User: The target is the RRM domain of polypyrimidine tract-binding protein homolog 2 from Arabidopsis thaliana: KVLHLRNLPWECTEEELIELGKPFGTVVNTKCNVGANRNQAFIEFEDLNQAIQMISYYASSSEPAQVRGKTVYLQYSNR

The starting design is an antibody Fv: VH: QVQLVQSGAEVKKPGASVKVSCKAFGYTFTYYNIHWVRQAPGQGLEWVGWISTYVGKTNYAQKFQGRVTMTRDTSISTAYMELSRLRSDDTAVYYCARVNQDNGSLDIWGQGTMVTVSS VL: DIQMTQSPSSVSASVGDRVTIACRASESIENLLNWYQQRPGKAPQLLIYAASNLQSGVPSRFSGSGSGTDFTLTINSLQPEDFATYYCQQIYDKSYTFGGGTKLEIK

Here is the predicted structure of the unmutated complex.
Amino acid sequence: KVLHLRNLPWECTEEELIELGKPFGTVVNTKCNVGANRNQAFIEFEDLNQAIQMISYYASSSEPAQVRGKTVYLQYSNR
Amino acid sequence: QVQLVQSGAEVKKPGASVKVSCKAFGYTFTYYNIHWVRQAPGQGLEWVGWISTYVGKTNYAQKFQGRVTMTRDTSISTAYMELSRLRSDDTAVYYCARVNQDNGSLDIWGQGTMVTVSS
Amino acid sequence: DIQMTQSPSSVSASVGDRVTIACRASESIENLLNWYQQRPGKAPQLLIYAASNLQSGVPSRFSGSGSGTDFTLTINSLQPEDFATYYCQQIYDKSYTFGGGTKLEIK
């Protein structure tokens, strides 16, 4: 129920991550500014189905996930 | 073309407040956070804080916590910094600067606003 | 807060000289260090980001190096327009601290 996000803009906020996940469920935890370039993050949903909905949506969508106009890439995390 | 234009110089008495504006031109305002940096006469650069232009979240230097408020109005692409309970050592040029969203550098700076605090 | 110490605080040099300015962090900041140039009476301008990357439009005589705690800015073949004060800035933690500056005087 944790997603790994990449290519985030500098100083991405938890509020921006919550807004990104909100259409798919309840975001219960976030961690920003991860990795050597501070452009990765993790979001945790309340349950697994919500994380699956987000991944599935963007896997089939013609519109990419974005924060501040930057395309954000998503994958499942074992965290 | 890409630029930040700041409000004009201010003269204030100790104990007053000042609000400096910073208007963005030539780029999408909400895509780039704004930092504020000040420089007292003859002195070095001092970081004051930043504001997320998209969500409005702020982060202030410890020295200014409780006296500084940063806001923005996305409808006019403008960021603001307000400093309260002014004292003579707040006399400085105040700069706004845009943060490069890929690397965190301050790549565009406003021209600066001189704030003079004198009794 | 992470302390940034610049040395020397000022330097005098002649046109054509090679000048090296140092910046030291009180703890490791990886490569998250920027350099700015400020000419008298002007706003600062970005020279170098991430320790060694030259900003677009900056002359190739400027270079940066270092990682961890020790960083240098080098100006090869100093020109009259390089008379300015130079600042380093760490962006590793939330304090975003600047160094105290190095004033370069050209004779």

How does it sit on the target?

Model: All structures and outcomes here are computed predictions, not measurements. Numbering runs sequentially along each chain.

Heavy Val99, light Leu32 and light Ile91 surround target Trp10, whose backbone pairs with that of heavy Gln101. Target Glu11 takes hydrogen bonds from heavy Asn33, His35 and Trp50 and light Tyr96. The second heavy loop covers target Thr13, Glu15 and Glu16. Salt bridges join heavy Lys57 to target Glu15 and heavy Asp102 to target Lys70.

User: In which direction does phenylalanine in place of heavy Tyr31 push binding?

Model: Predicted binding stays about where it is. Either ring rests against target Arg68 and Gly69, so the hydroxyl appears dispensable. The starting design remains the current lead.

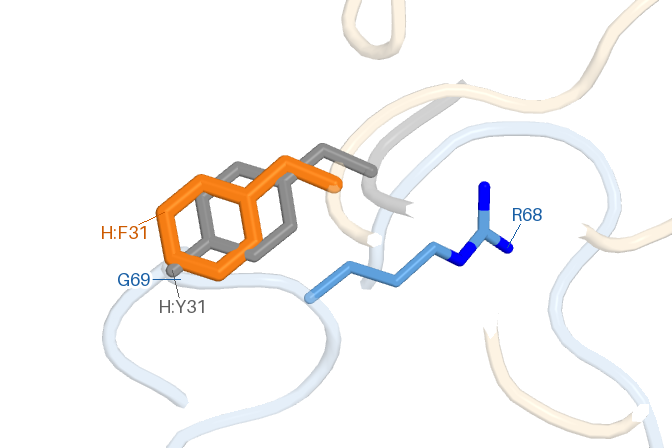
Phenylalanine (orange) in place of heavy Tyr31 (gray), with target Arg68 and Gly69 (blue). Here and below, any dashes link polar atoms that lie close in one sampled model; the text counts only contacts that most of the models share.

User: With leucine in place of heavy Asn33, asparagine in place of heavy Ser52 and isoleucine in place of heavy Asp102, is the binder stronger or weaker?

Model: Far weaker, by prediction. The edits remove side chains that bond to target Glu11 and Lys70, a plausible cost, but no reliable pose emerges to show what happens.

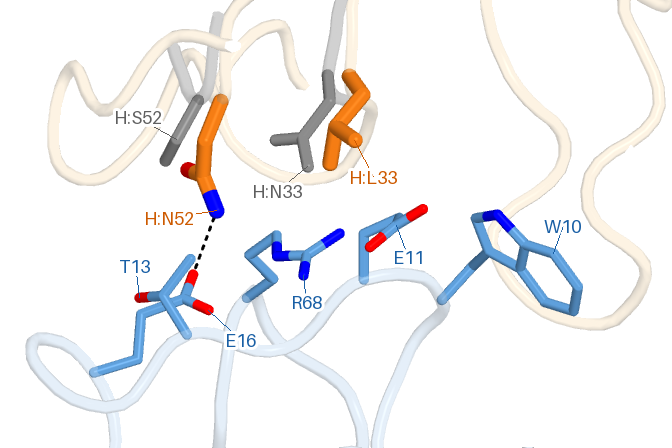
Leucine in place of heavy Asn33 and asparagine in place of heavy Ser52, with target Glu11 and Thr13.

User: How does arginine in place of light Glu30 rank against the current lead?

Model: About level in predicted binding. Glutamate only grazes target Ala36, while arginine lies against it and hydrogen-bonds to its backbone. That brings no evident benefit, and the edit is not kept.

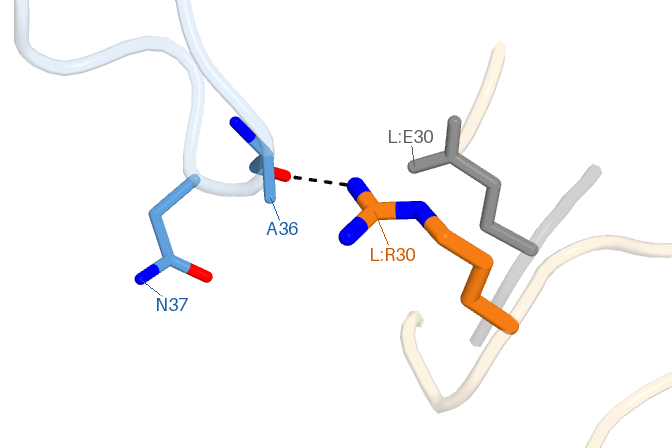
Arginine in place of light Glu30, with target Ala36 and Asn37.

User: What affinity change is expected from glutamine in place of light Tyr92?

Model: None to speak of is predicted, so tyrosine stays. Packing against target Arg38 goes, but the hydrogen bond to it survives, coming from the binder's backbone.

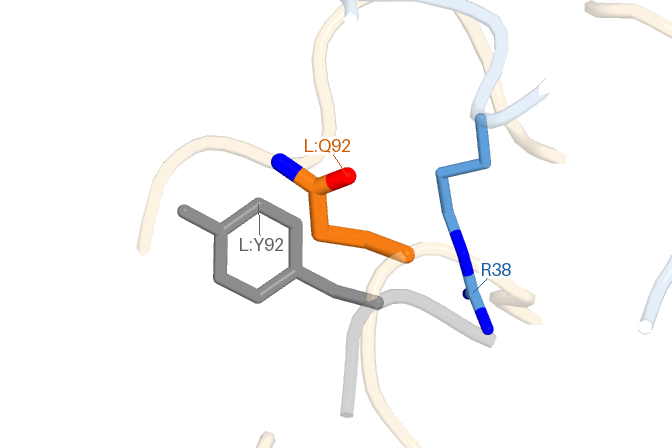
Glutamine in place of light Tyr92, with target Arg38.

User: Assume histidine in place of heavy Asn100, arginine in place of heavy Gln101 and tyrosine in place of light Leu32. Is binding predicted to drop?

Model: No, it is predicted to rise, and this becomes the current lead. Heavy Arg101 keeps the backbone pairing with target Trp10, gives up contact with target Pro9 and bonds to the backbone of target Arg68. Light Tyr32 still meets target Trp10, adding contact with target Arg38 and a bond to the backbone of target Ala36. Heavy His100, like the asparagine, only brushes target Trp10. The longer reach of arginine and tyrosine may explain the gain, though neither edit is isolated.

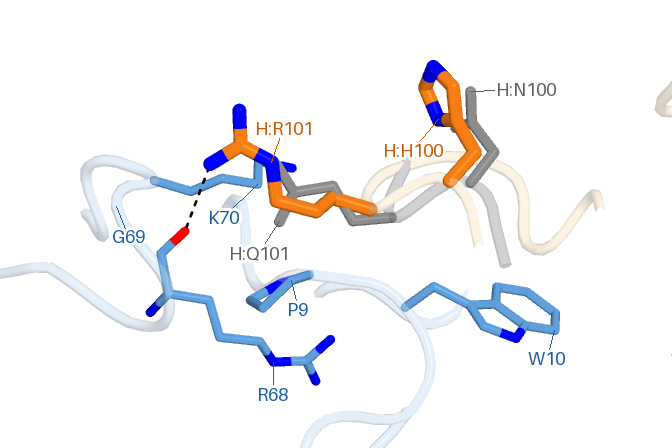
Arginine in place of heavy Gln101 and histidine in place of heavy Asn100, with target Trp10, Arg68 and Lys70.

User: Which way does binding move with aspartate in place of heavy Asn33, histidine in place of heavy Ser52 and tryptophan in place of light Tyr92?

Model: Sharply downward in the prediction. Aspartate puts a negative charge where asparagine bonds to target Glu11, so repulsion is possible, but there is no dependable pose to check.

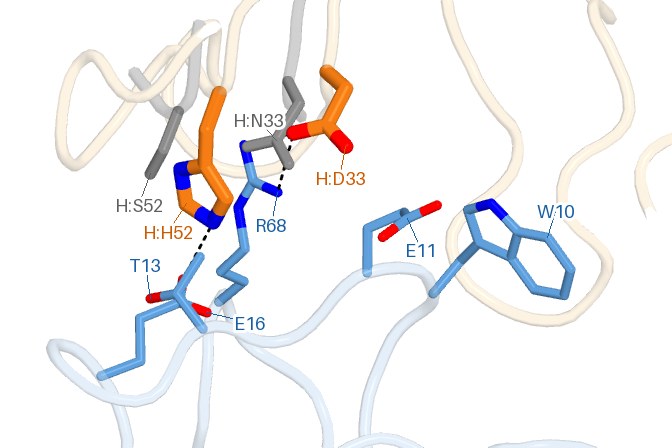
Histidine in place of heavy Ser52 and aspartate in place of heavy Asn33, with target Glu11 and Glu16.

User: Would you call the binder stronger or weaker with serine in place of heavy Trp50 and tyrosines in place of heavy Ser52 and Leu106?

Model: Stronger, as modelled, and all three edits carry forward. Heavy Ser52 hardly reaches target Glu16, whereas tyrosine spreads over target Thr13 and Glu16 and bonds to the backbone of target Glu11. Heavy Ser50 and Tyr106 make no lasting target contact. Target Glu11 loses its bonds from heavy Trp50, Asn33 and His35, and light Tyr32 loses its bond to target Ala36. Heavy Tyr52 may compensate, but the round cannot separate the edits.

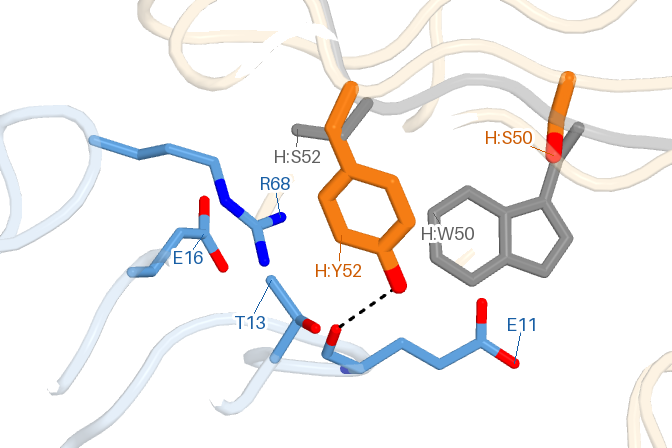
Tyrosine in place of heavy Ser52 and serine in place of heavy Trp50, with target Glu11, Thr13 and Glu16.

User: Where does arginine in place of heavy Val55 rank?

Model: Below the current lead in predicted binding. Valine sits against target Glu15 and Glu16, while arginine reaches to target Glu19 for a salt bridge. Heavy Lys57 loses its bridge to target Glu15, and heavy Tyr52 trades its hold on target Glu11 and Thr13 for a bond to target Glu16. The disturbance seems to outweigh the new contacts.

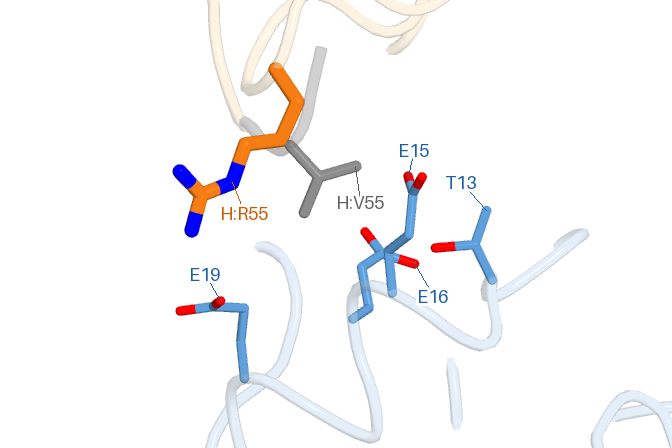
Arginine in place of heavy Val55, with target Glu15, Glu16 and Glu19.

User: What is the expected affinity change for serine in place of heavy Tyr54?

Model: A predicted increase, making this the current lead. The tyrosine has no stable target contact by this stage, while serine hydrogen-bonds to target Glu16. The shorter side chain probably places its hydroxyl better for that carboxylate.

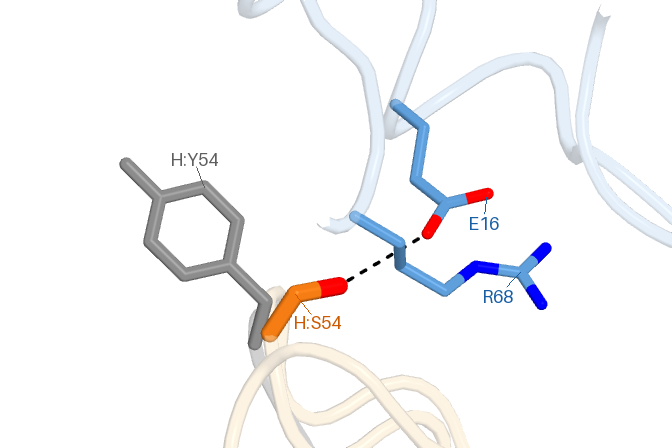
Serine in place of heavy Tyr54, with target Glu16 and Arg68.

User: Suppose arginine in place of heavy Ser54, asparagine in place of heavy Asp102 and methionine in place of light Tyr96. Does binding drop?

Model: Yes, it is predicted to drop steeply. Arginine exchanges the bond to target Glu16 for a bridge to target Glu19, and heavy Lys57 again loses target Glu15. Asparagine reduces the salt bridge with target Lys70 to a hydrogen bond, and methionine lacks the hydroxyl that holds target Glu11. Any of these could contribute.

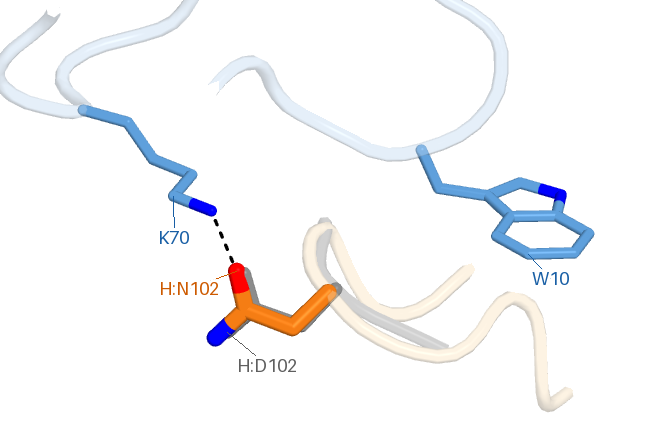
Asparagine in place of heavy Asp102, with target Trp10 and Lys70.

User: In which direction does lysine in place of light Tyr92 push binding?

Model: Hardly anywhere, by prediction, so it is not kept. The backbone bond and packing with target Arg38 persist. Lysine brings like charges together, and heavy Ser54 loses its bond to target Glu16, yet neither change shows in the outcome.

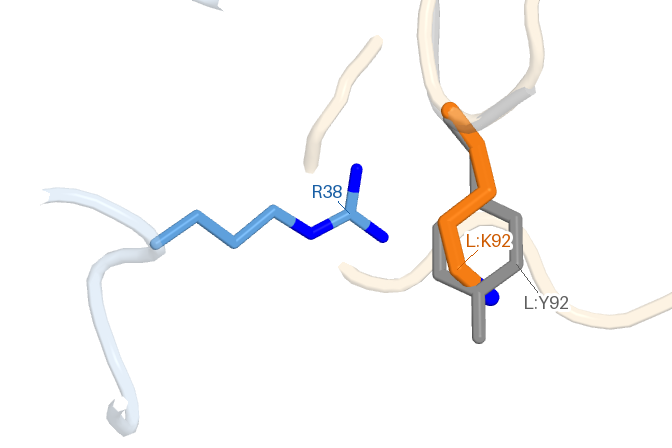
Lysine in place of light Tyr92, with target Arg38.

User: Do isoleucines in place of heavy Arg101 and Asn103, with leucine in place of heavy Asp102, make a stronger or weaker binder?

Model: A much weaker one, as computed. Backbone pairing with target Trp10 remains, and heavy position 103 stays marginal, but the bond to target Arg68 and the bridge to target Lys70 vanish. Nonpolar contact with that lysine seems a poor substitute.

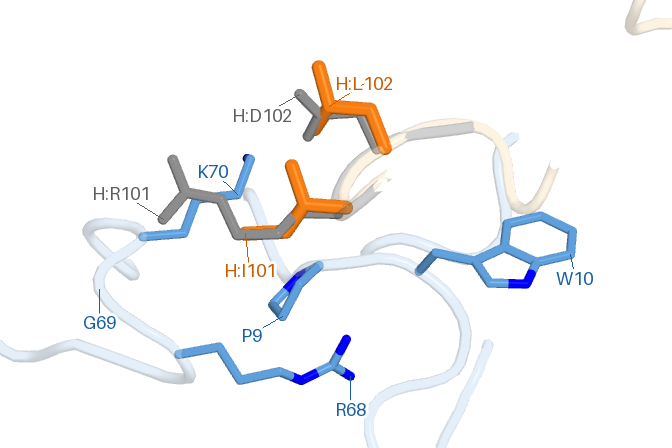
Isoleucine in place of heavy Arg101 and leucine in place of heavy Asp102, with target Trp10, Arg68 and Lys70.

User: How does a variant rank with tyrosine in place of heavy Arg101, glutamine in place of light Tyr32 and serine in place of light Lys94?

Model: Far below the current lead in predicted binding. Heavy Arg101 and light Tyr32 both engage target Trp10, while light Lys94 only skims target Glu11. Disturbing the tryptophan's surroundings may be costly, but the new pose is too uncertain to tell.

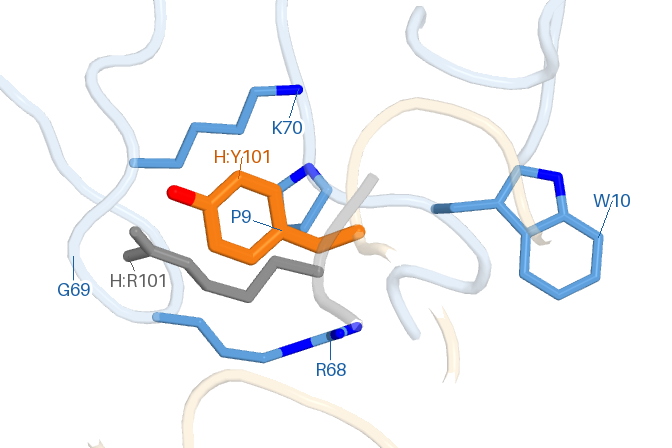
Tyrosine in place of heavy Arg101, with target Trp10, Arg68 and Lys70.

User: What affinity change is expected from phenylalanine in place of heavy Tyr31, arginine in place of heavy Asn33 and serine in place of heavy Tyr52?

Model: A large predicted decrease. Phenylalanine keeps the ring contacts, as in its earlier neutral round. Arginine gains a bridge to target Glu11 but presses near positively charged target Arg68. Serine gives up tyrosine's contacts with target Glu11, Thr13 and Glu16, and heavy Ser54, Val55 and Lys57 also lose contacts. Repulsion and a loosened loop are both plausible causes.

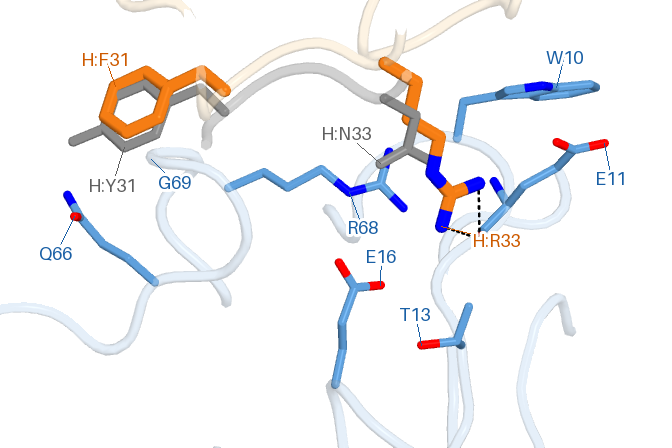
Arginine in place of heavy Asn33 and phenylalanine in place of heavy Tyr31, with target Glu11, Arg68 and Gly69.

User: Assume aspartate in place of heavy Thr30, leucine in place of heavy Lys57 and tryptophan in place of light Ile91. Is binding predicted to drop?

Model: Yes, the predicted drop is large. Leucine still touches target Thr13 but can neither hydrogen-bond to it nor bridge to target Glu15. Heavy position 30 stays peripheral, and light Trp91 still meets target Trp10. Heavy Tyr52 and Val55 slip off target Glu16. The lost charge pair may matter, as may the added bulk.

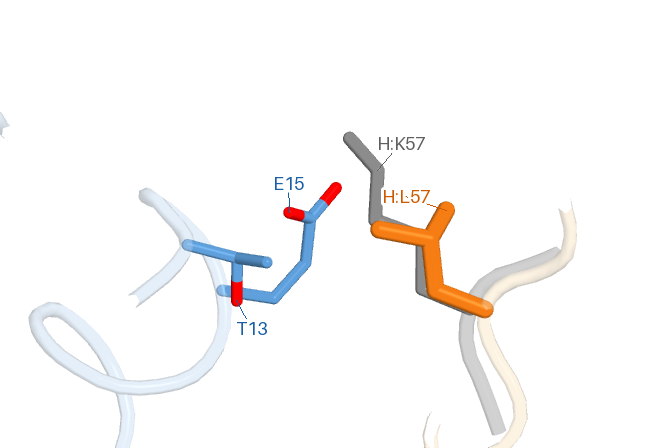
Leucine in place of heavy Lys57, with target Thr13 and Glu15.

User: Which design comes out best, and what does this target want?

Model: The current lead, predicted to bind far better than the start and with a confidently modelled interface: VH: QVQLVQSGAEVKKPGASVKVSCKAFGYTFTYYNIHWVRQAPGQGLEWVGSIYTSVGKTNYAQKFQGRVTMTRDTSISTAYMELSRLRSDDTAVYYCARVHRDNGSYDIWGQGTMVTVSS VL: DIQMTQSPSSVSASVGDRVTIACRASESIENYLNWYQQRPGKAPQLLIYAASNLQSGVPSRFSGSGSGTDFTLTINSLQPEDFATYYCQQIYDKSYTFGGGTKLEIK

It carries heavy Ser50, Tyr52, Ser54, His100, Arg101 and Tyr106, plus light Tyr32.

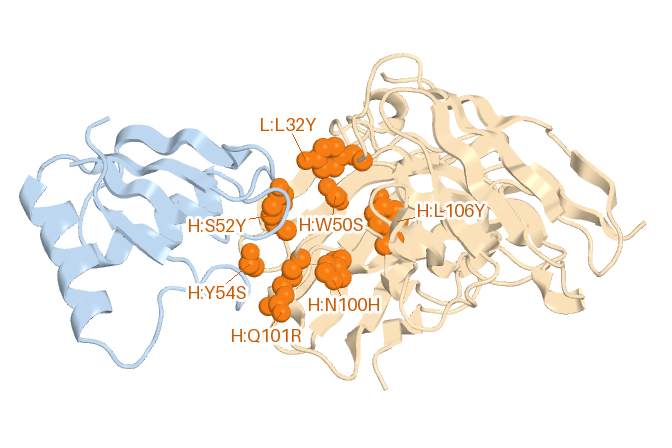
The final complex, with the target pale blue, the binder pale orange and side chains that differ from the start as orange spheres.

The predictions favor enclosing target Trp10 with light Tyr32, light Ile91 and the backbone of heavy Arg101, while the hydroxyl of light Tyr96 holds target Glu11. Along target Thr13, Glu15 and Glu16, they favor an aromatic at heavy 52, a small hydrogen-bond donor at heavy 54, compact valine at heavy 55 and a positive charge at heavy 57. The target loop from Arg68 to Lys70 suits a ring at heavy 31, a long donor at heavy 101 and an acid at heavy 102. Light 30 and 92 tolerate the single edits tried.

They disfavor reaching for target Glu19 with arginine at the expense of the bridge to target Glu15. On the less certain evidence of combined edits, they also disfavor replacing heavy Asn33 or making heavy 57, 101 and 102 nonpolar.